The starting design is a 113-residue nanobody that lies against several strands and adjoining loops of its target, a carboxypeptidase-like regulatory domain-containing protein from Flavobacterium. All structures and outcomes here are computed predictions, not measurements.

Target: MKQLLYISFFLFSILSFGQNIKTKTIKVFVFGSVSYIKTQIPVFEADILIYTDGRVRETKTDKDGKFQIEVKEGDELIFSVLGYDEQKILITDKNCYKIFLWSKDFDVWESRKTFKKNRRYYRKLEKEILKKEKKGIYDCFD

Starting nanobody: QVQLQESGGGLVQPGGSLRLSCAASGTTVSKNTMGWYRQAPGKERELVASITPQGLKGYAESVEGRFTISRDNVKNTLYLQMNSLKPEDTAMYYCRDIALDSWGQGTQVTVSS

In silico complex, binder last:
Amino acid sequence: MKQLLYISFFLFSILSFGQNIKTKTIKVFVFGSVSYIKTQIPVFEADILIYTDGRVRETKTDKDGKFQIEVKEGDELIFSVLGYDEQKILITDKNCYKIFLWSKDFDVWESRKTFKKNRRYYRKLEKEILKKEKKGIYDCFD
Amino acid sequence: QVQLQESGGGLVQPGGSLRLSCAASGTTVSKNTMGWYRQAPGKERELVASITPQGLKGYAESVEGRFTISRDNVKNTLYLQMNSLKPEDTAMYYCRDIALDSWGQGTQVTVSS
């Protein structure tokens, strides 16, 4: 009768029980703010802590700022990412999510030369990201 | 200049308990997300427990209900209370300031009958 413990152990990628409690894999795209540009861009290859109902998991975004994770409909996920304010989402019947993080407000000195170099870099990256967006790389509909 | 120093590891029998400590300097344990990680021989390092500045605690599924993360802001020290220890908990345990990506040297926990 109490199969939920063993089901979650063996079928974590397939199924769990309860009212709308089936375990499902979701896709999450993570975007973050950057001081040098207006566009929030993917948070590449970053460690992500994900808190759900007393549990924490660690995962890593890929080169497109994406990761996958097993969840249950109705879960509230809290995301903690280095340098960003925490963000919470509610898992619904959707299987793909975009989250937008805001960088923490740091009082960090930066020379004018370094600022211009970083801004130039991020403006180029922004152009690359916009091209990928047009190609559908960050779309939730596969 | 962040320094994290773990202590409290050792050899215990299955079902026993240990309390790990992580004394911090150059950072404040209440202001950054802090975590305990472990690495068993031949395995990758894995997150065991974490605590955010707001006091939100989280645990790996394998230790939930047995381990408790806490901190003492006066002593600037992070703790891991480990109860009902199993041979599978045998590993080197590391303290990490996750916000600064700073690690301690580790303390060995060995659970063997």

Numbering is sequential along each chain. The binder's CDR2 loop covers target Tyr51: Ser50 hydrogen-bonds to it, Thr52 rests against it, and Leu56 touches both it and target Ile78. The backbone of binder Tyr59 hydrogen-bonds to those of target Gly54 and Val56. In CDR3, Arg96 forms salt bridges with target Asp47 and Glu58, and Ile98 meets target Leu49. From the framework, Tyr37 and Leu47 contact target Glu58, while Glu61 and Glu64 pair with target Arg55. Each mutant is made from the running best and compared with it.

The T52N, L56F and I98W change helps predicted binding. Where Ile98 met only target Leu49, the broad tryptophan ring also covers Asp47, Ile48, Val81 and Leu82, and hydrogen-bonds to Glu58. Binder Asn52 trades contact with target Tyr51 for a hydrogen bond to Glu86, while Phe56 largely loses the leucine's contacts. Tryptophan is the likeliest source of the gain, though it is not tested alone. This mutant becomes the running best.

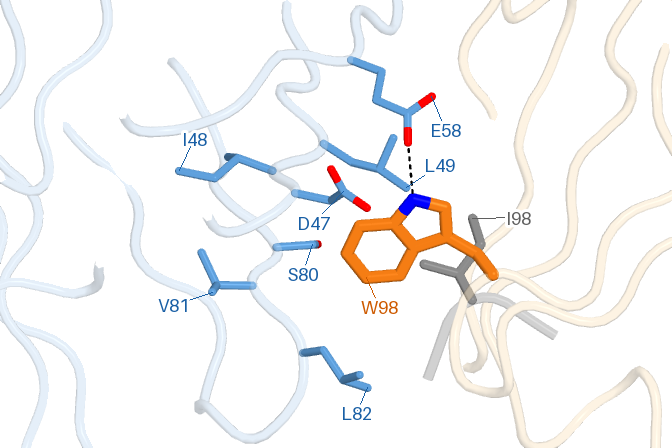
I98W beside target Asp47, Leu49, Glu58, Val81 and Leu82, with the old side chain gray, the new one orange and target residues blue. Dashes in these pictures mark polar contacts in a single prediction; the discussion ignores those that don't recur across predictions.

Under G58Y and R96D, interaction with the target is predicted to be strongly disfavoured. No reliable arrangement of the complex emerges, so the explanation must be inferred from the old contacts. Binder Gly58 lies close to target Tyr51 and Gly54 to Val56, where a ring may not fit. Aspartate at 96 would face the target's Asp47 and Glu58 with a like charge.

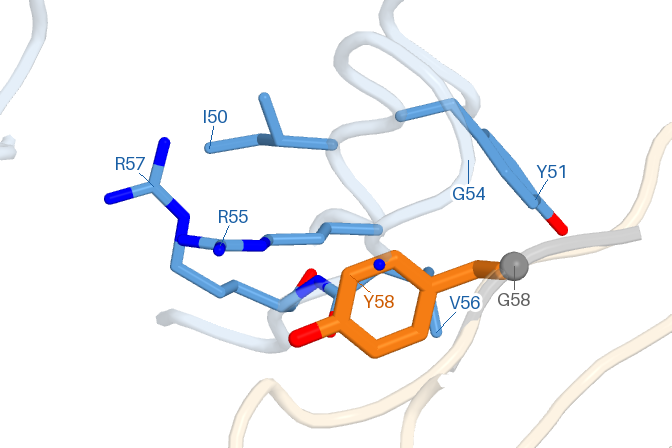
G58Y, overlaid on the earlier pose, near target Tyr51, Gly54, Arg55 and Val56.

Following S50A, G58V and R96Y, the complex shows severely impaired predicted binding. The model cannot place the binder with any certainty. Alanine lacks the hydroxyl that bonded to target Tyr51, tyrosine lacks the charge for Arg96's salt bridges, and valine adds branched bulk at 58. Any of these could be responsible.

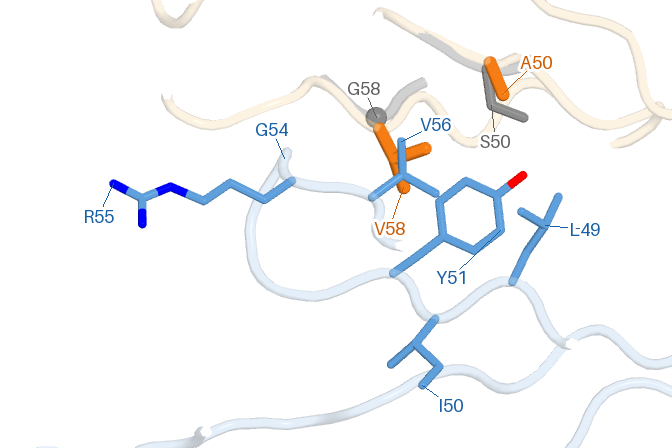
G58V and S50A, overlaid on the earlier pose, near target Leu49, Tyr51 and Val56.

Due to N52T, K57I and W98F, the modelled interaction is essentially undisturbed. Phe98 covers much the same patch as tryptophan but cannot hydrogen-bond to target Glu58, and Thr52 touches target Tyr51 and Glu86 without the asparagine's bond. Position 57 stays peripheral. New hydrogen bonds from binder Thr33 to target Ser80 and Glu86 may offset the losses. The running best is retained.

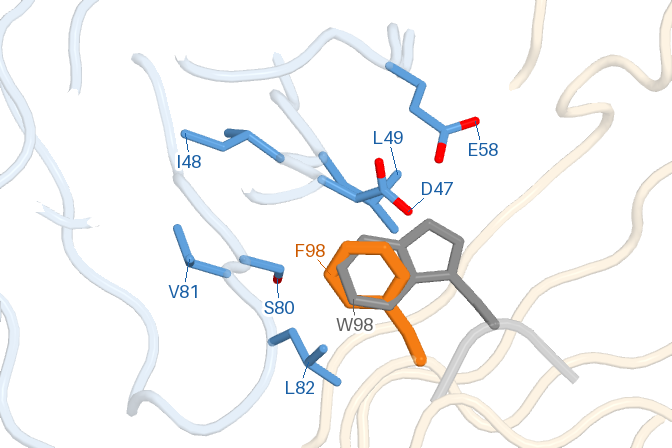
W98F among target Asp47, Ile48, Leu49, Glu58, Ser80 and Val81.

The effect of F56I and K57P on predicted binding is positive. The contacts do little to explain it: Ile56 adds a faint touch on target Ile78, and Pro57, like the lysine, only grazes target Tyr51 and Gly54. Proline restricts the backbone and may steady CDR2. Both substitutions are carried forward.

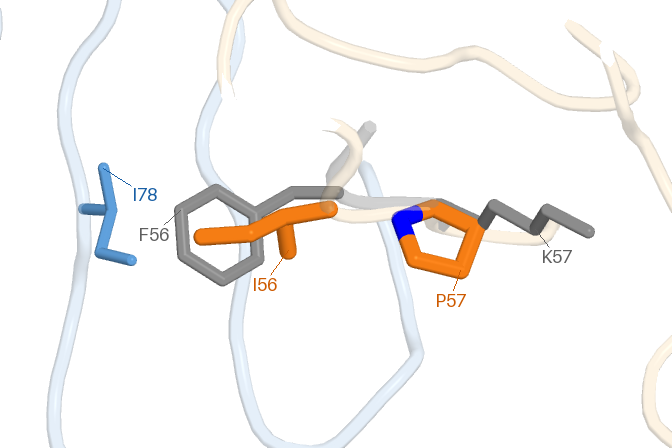
F56I and K57P, shown with target Ile78.

The I51V, Y59D and A99T change helps binding in the model. Asp59 keeps the backbone hydrogen bonds to target Gly54 and Val56 and adds a salt bridge to Arg55, as binder Glu61 and Glu64 loosen their hold on that arginine. Binder Ser50 and Ile56 settle against target Val56 and Ile78, respectively, while positions 51 and 99 remain marginal. A charge pair anchored beside backbone bonds plausibly explains the gain. All three substitutions enter the running best.

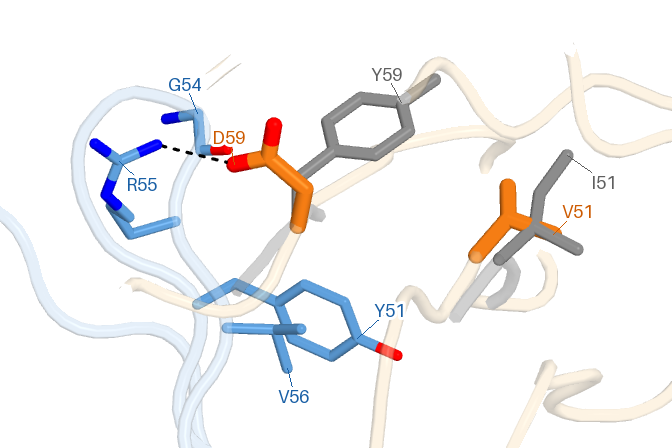
Y59D and I51V near target Tyr51, Gly54, Arg55 and Val56.

Under T33I, S50W and G58Y, binding is expected to be heavily disfavoured. The prediction yields no dependable complex. Binder Ser50 and Gly58 both sit close to target Tyr51 and Val56, so two large rings probably overfill this space. Isoleucine also removes a hydroxyl from CDR1, near target Ser80 and Glu86.

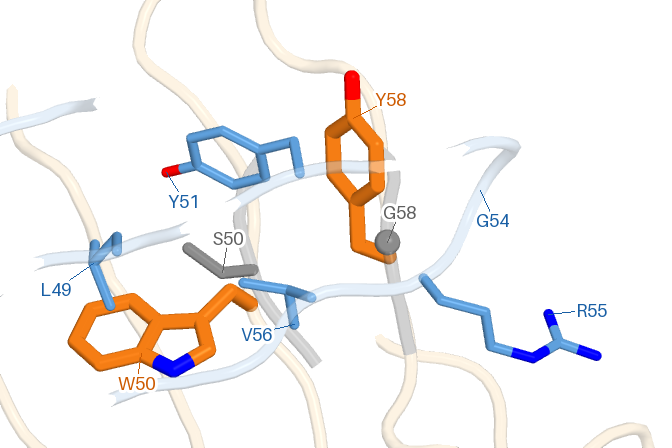
G58Y and S50W with target Leu49, Tyr51, Arg55 and Val56.

Following G58R, D59G and R96K, the complex shows greatly impaired computed binding. Its geometry is left uncertain. Glycine at 59 gives up the salt bridge to target Arg55, and arginine at 58 brings bulk and positive charge near that same residue. Lys96 keeps a charge suited to target Glu58, but whether it could stand in for arginine cannot be judged here.

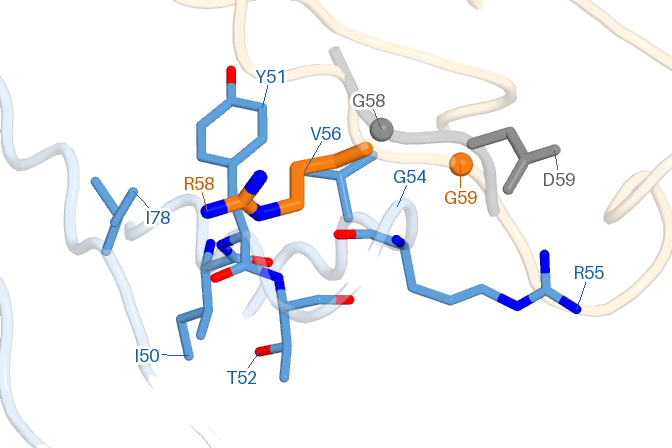
G58R and D59G, overlaid on the earlier pose, near target Tyr51, Gly54, Arg55 and Val56.

Due to S50D, I56L and D59S, the predicted interaction is badly undermined. Ser59 preserves the backbone bonds but loses the salt bridge to target Arg55, and Leu56 no longer reaches target Ile78. Asp50 still hydrogen-bonds to target Tyr51, although holding a charge against Tyr51 and Val56 is probably costly. Binder Asn52 and Trp98 also lose some packing.

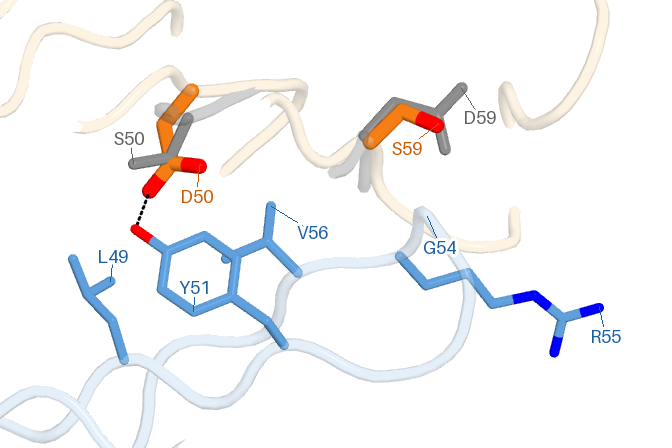
S50D and D59S beside target Tyr51, Arg55 and Val56.

The effect of S50P and T99V on modelled binding is strongly negative. Proline still touches target Tyr51 and Val56 but forfeits the serine's hydrogen bond. Binder Asn52 and Ile56 lose packing too, which suggests a distorted CDR2. Closer contact between Val99 and target Leu82, and a salt bridge from binder Arg96 to target Asp47, do not compensate.

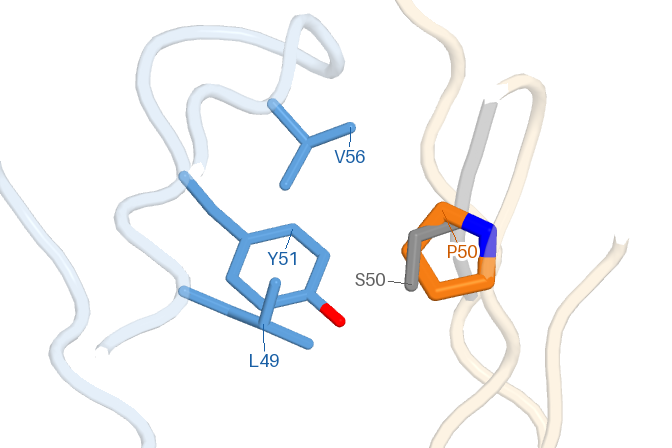
S50P with target Leu49, Tyr51 and Val56.

The V51T, P53S and G58T change hurts predicted binding severely. Thr58 presses against target Tyr51 and Gly54 to Val56, which glycine only skirted, while positions 51 and 53 still make little contact. Meanwhile, binder Ser50 loses packing against target Tyr51, and Asn52 loses its hydrogen bond to Glu86. The added side chain may wedge CDR2 out of place, so more contact at one position need not mean a better interface.

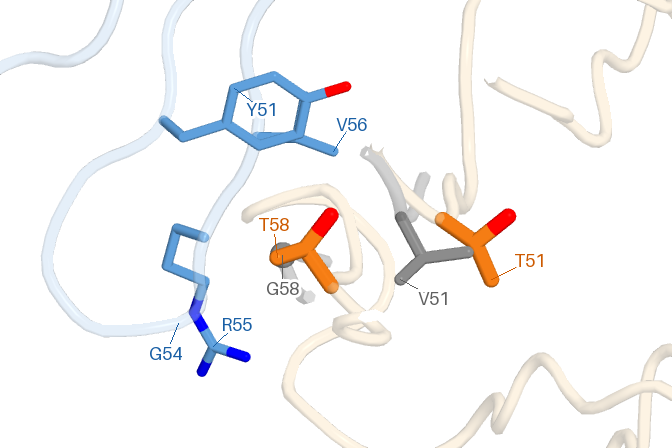
G58T and V51T near target Tyr51, Gly54, Arg55 and Val56.

Under G58S, D59Q and W98Q, interaction with the target is predicted to be sharply disfavoured. No trustworthy binding mode is found. Glutamine at 98 offers no ring to cover target Leu49, Val81 and Leu82, and glutamine at 59 has no charge for target Arg55. These changes obscure whatever serine itself does at 58.

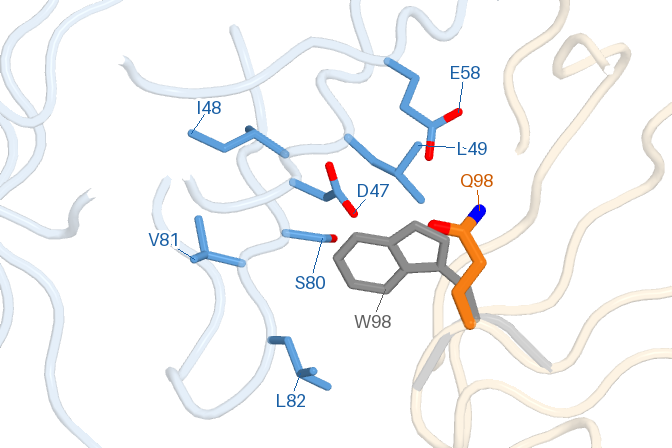
W98Q, overlaid on the earlier pose, among target Asp47, Leu49, Glu58, Val81 and Leu82.

Following S50T, N52Y and I56W, the complex shows impaired predicted binding. Thr50 keeps the hydrogen bond to target Tyr51 but shifts its packing from Tyr51 and Val56 to Leu49. Tyr52 reaches target Ile78 yet loses the bond to Glu86, and Trp56 gives up most of the isoleucine's contact. The two large rings may be competing for the same small surface.

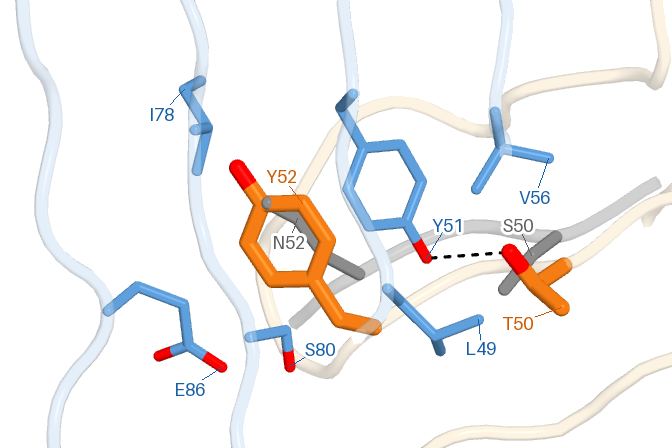
N52Y and S50T with target Leu49, Tyr51, Val56, Ile78 and Glu86.

Due to S50I, W98Y and T99F, the computed interaction is greatly undermined. Tyr98 retains only target Leu49 from the tryptophan's wide footprint, and Phe99 meets target Phe106 instead of Leu82. Ile50 adds contact with target Leu49 but cannot hydrogen-bond to Tyr51. Since phenylalanine covered the patch at 98 earlier, the tyrosine's poor fit may reflect its hydroxyl or its bulky new neighbour.

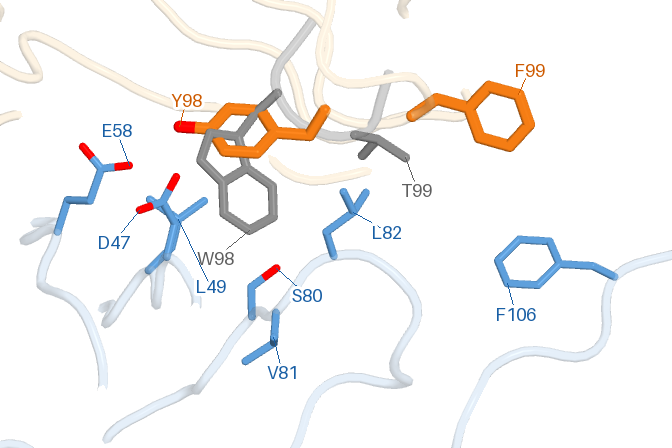
W98Y and T99F with target Leu49, Glu58, Val81, Leu82 and Phe106.

The effect of S50R and G58A on predicted binding is negative. Arg50 touches target Val56 but loses the hydrogen bond and packing with Tyr51, while Ala58 presses on target Tyr51, Arg55 and Val56. Binder Asn52 loses its bond to target Glu86, as it did with threonine at 58. Even a methyl group may crowd this spot, although the long arginine could equally be the cause.

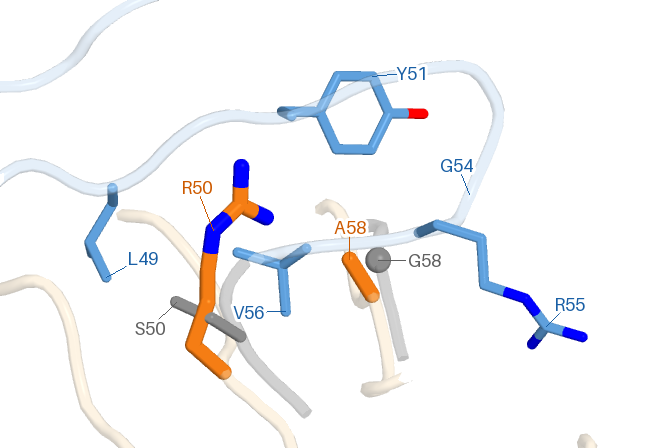
G58A and S50R near target Tyr51, Arg55 and Val56.

The N52D and T99W change hurts modelled binding. Aspartate resembles asparagine in shape and still touches target Tyr51 and Glu86, but it replaces the hydrogen bond to Glu86 with a close approach of like charges, a likely penalty. Trp99 gains contact with target Leu82 and Lys104, while binder Trp98 slips off target Ser80.

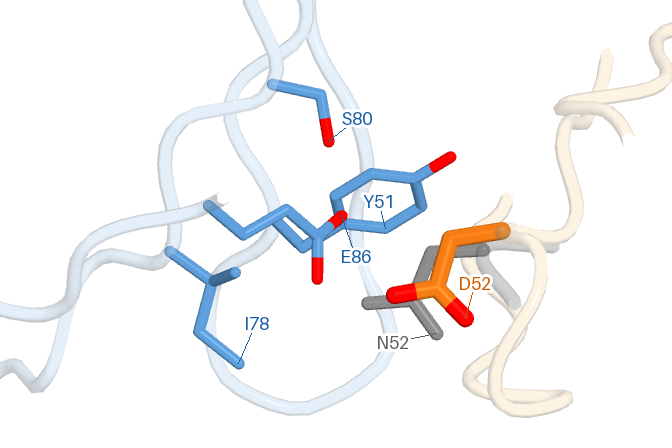
N52D beside target Tyr51, Ile78, Ser80 and Glu86.

The best design overall is the one reached with I51V, Y59D and A99T. Relative to the start, it carries I51V, T52N, L56I, K57P, Y59D, I98W and A99T. It is predicted to bind far better, and its interface is modelled with confidence.

Final nanobody: QVQLQESGGGLVQPGGSLRLSCAASGTTVSKNTMGWYRQAPGKERELVASVNPQGIPGDAESVEGRFTISRDNVKNTLYLQMNSLKPEDTAMYYCRDWTLDSWGQGTQVTVSS

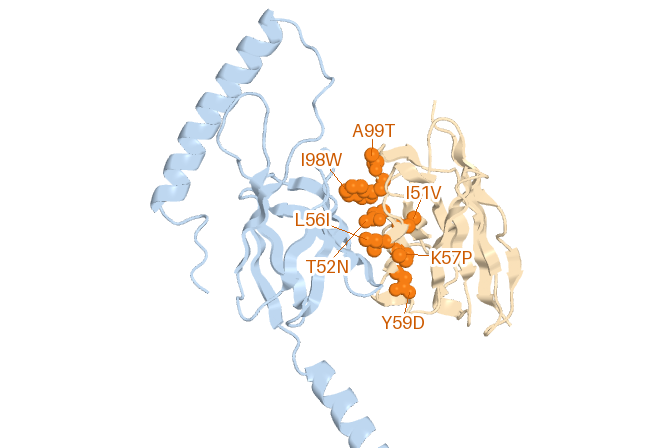
The final complex, with the target pale blue, the binder pale orange and side chains that differ from the start as orange spheres.

For this target, the predictions favour a broad aromatic side chain at binder position 98 to cover the patch around Leu49, Val81 and Leu82. Tryptophan also bonds to target Glu58, though phenylalanine is tolerated in one combination. Binder Tyr37 and Arg96 supply that glutamate with a hydrogen bond and a positive partner. In CDR2, the favoured pattern is a small hydroxyl at 50 for target Tyr51, a neutral hydrogen-bond donor at 52 for Glu86, isoleucine at 56 for Tyr51 and Ile78, and aspartate at 59 for Arg55, with its backbone paired to Gly54 and Val56.

The predictions argue against any side chain at 58, any of the tested replacements for Ser50, loss of charge at 59, and acidic residues at 52 or 96, which face acidic target groups. Extra bulk at 99 adds contacts without evident benefit. Because substitutions are always made in combination, these preferences are inferences, and they are best supported at Ser50 and Gly58, where every mutant tried is predicted to bind less well.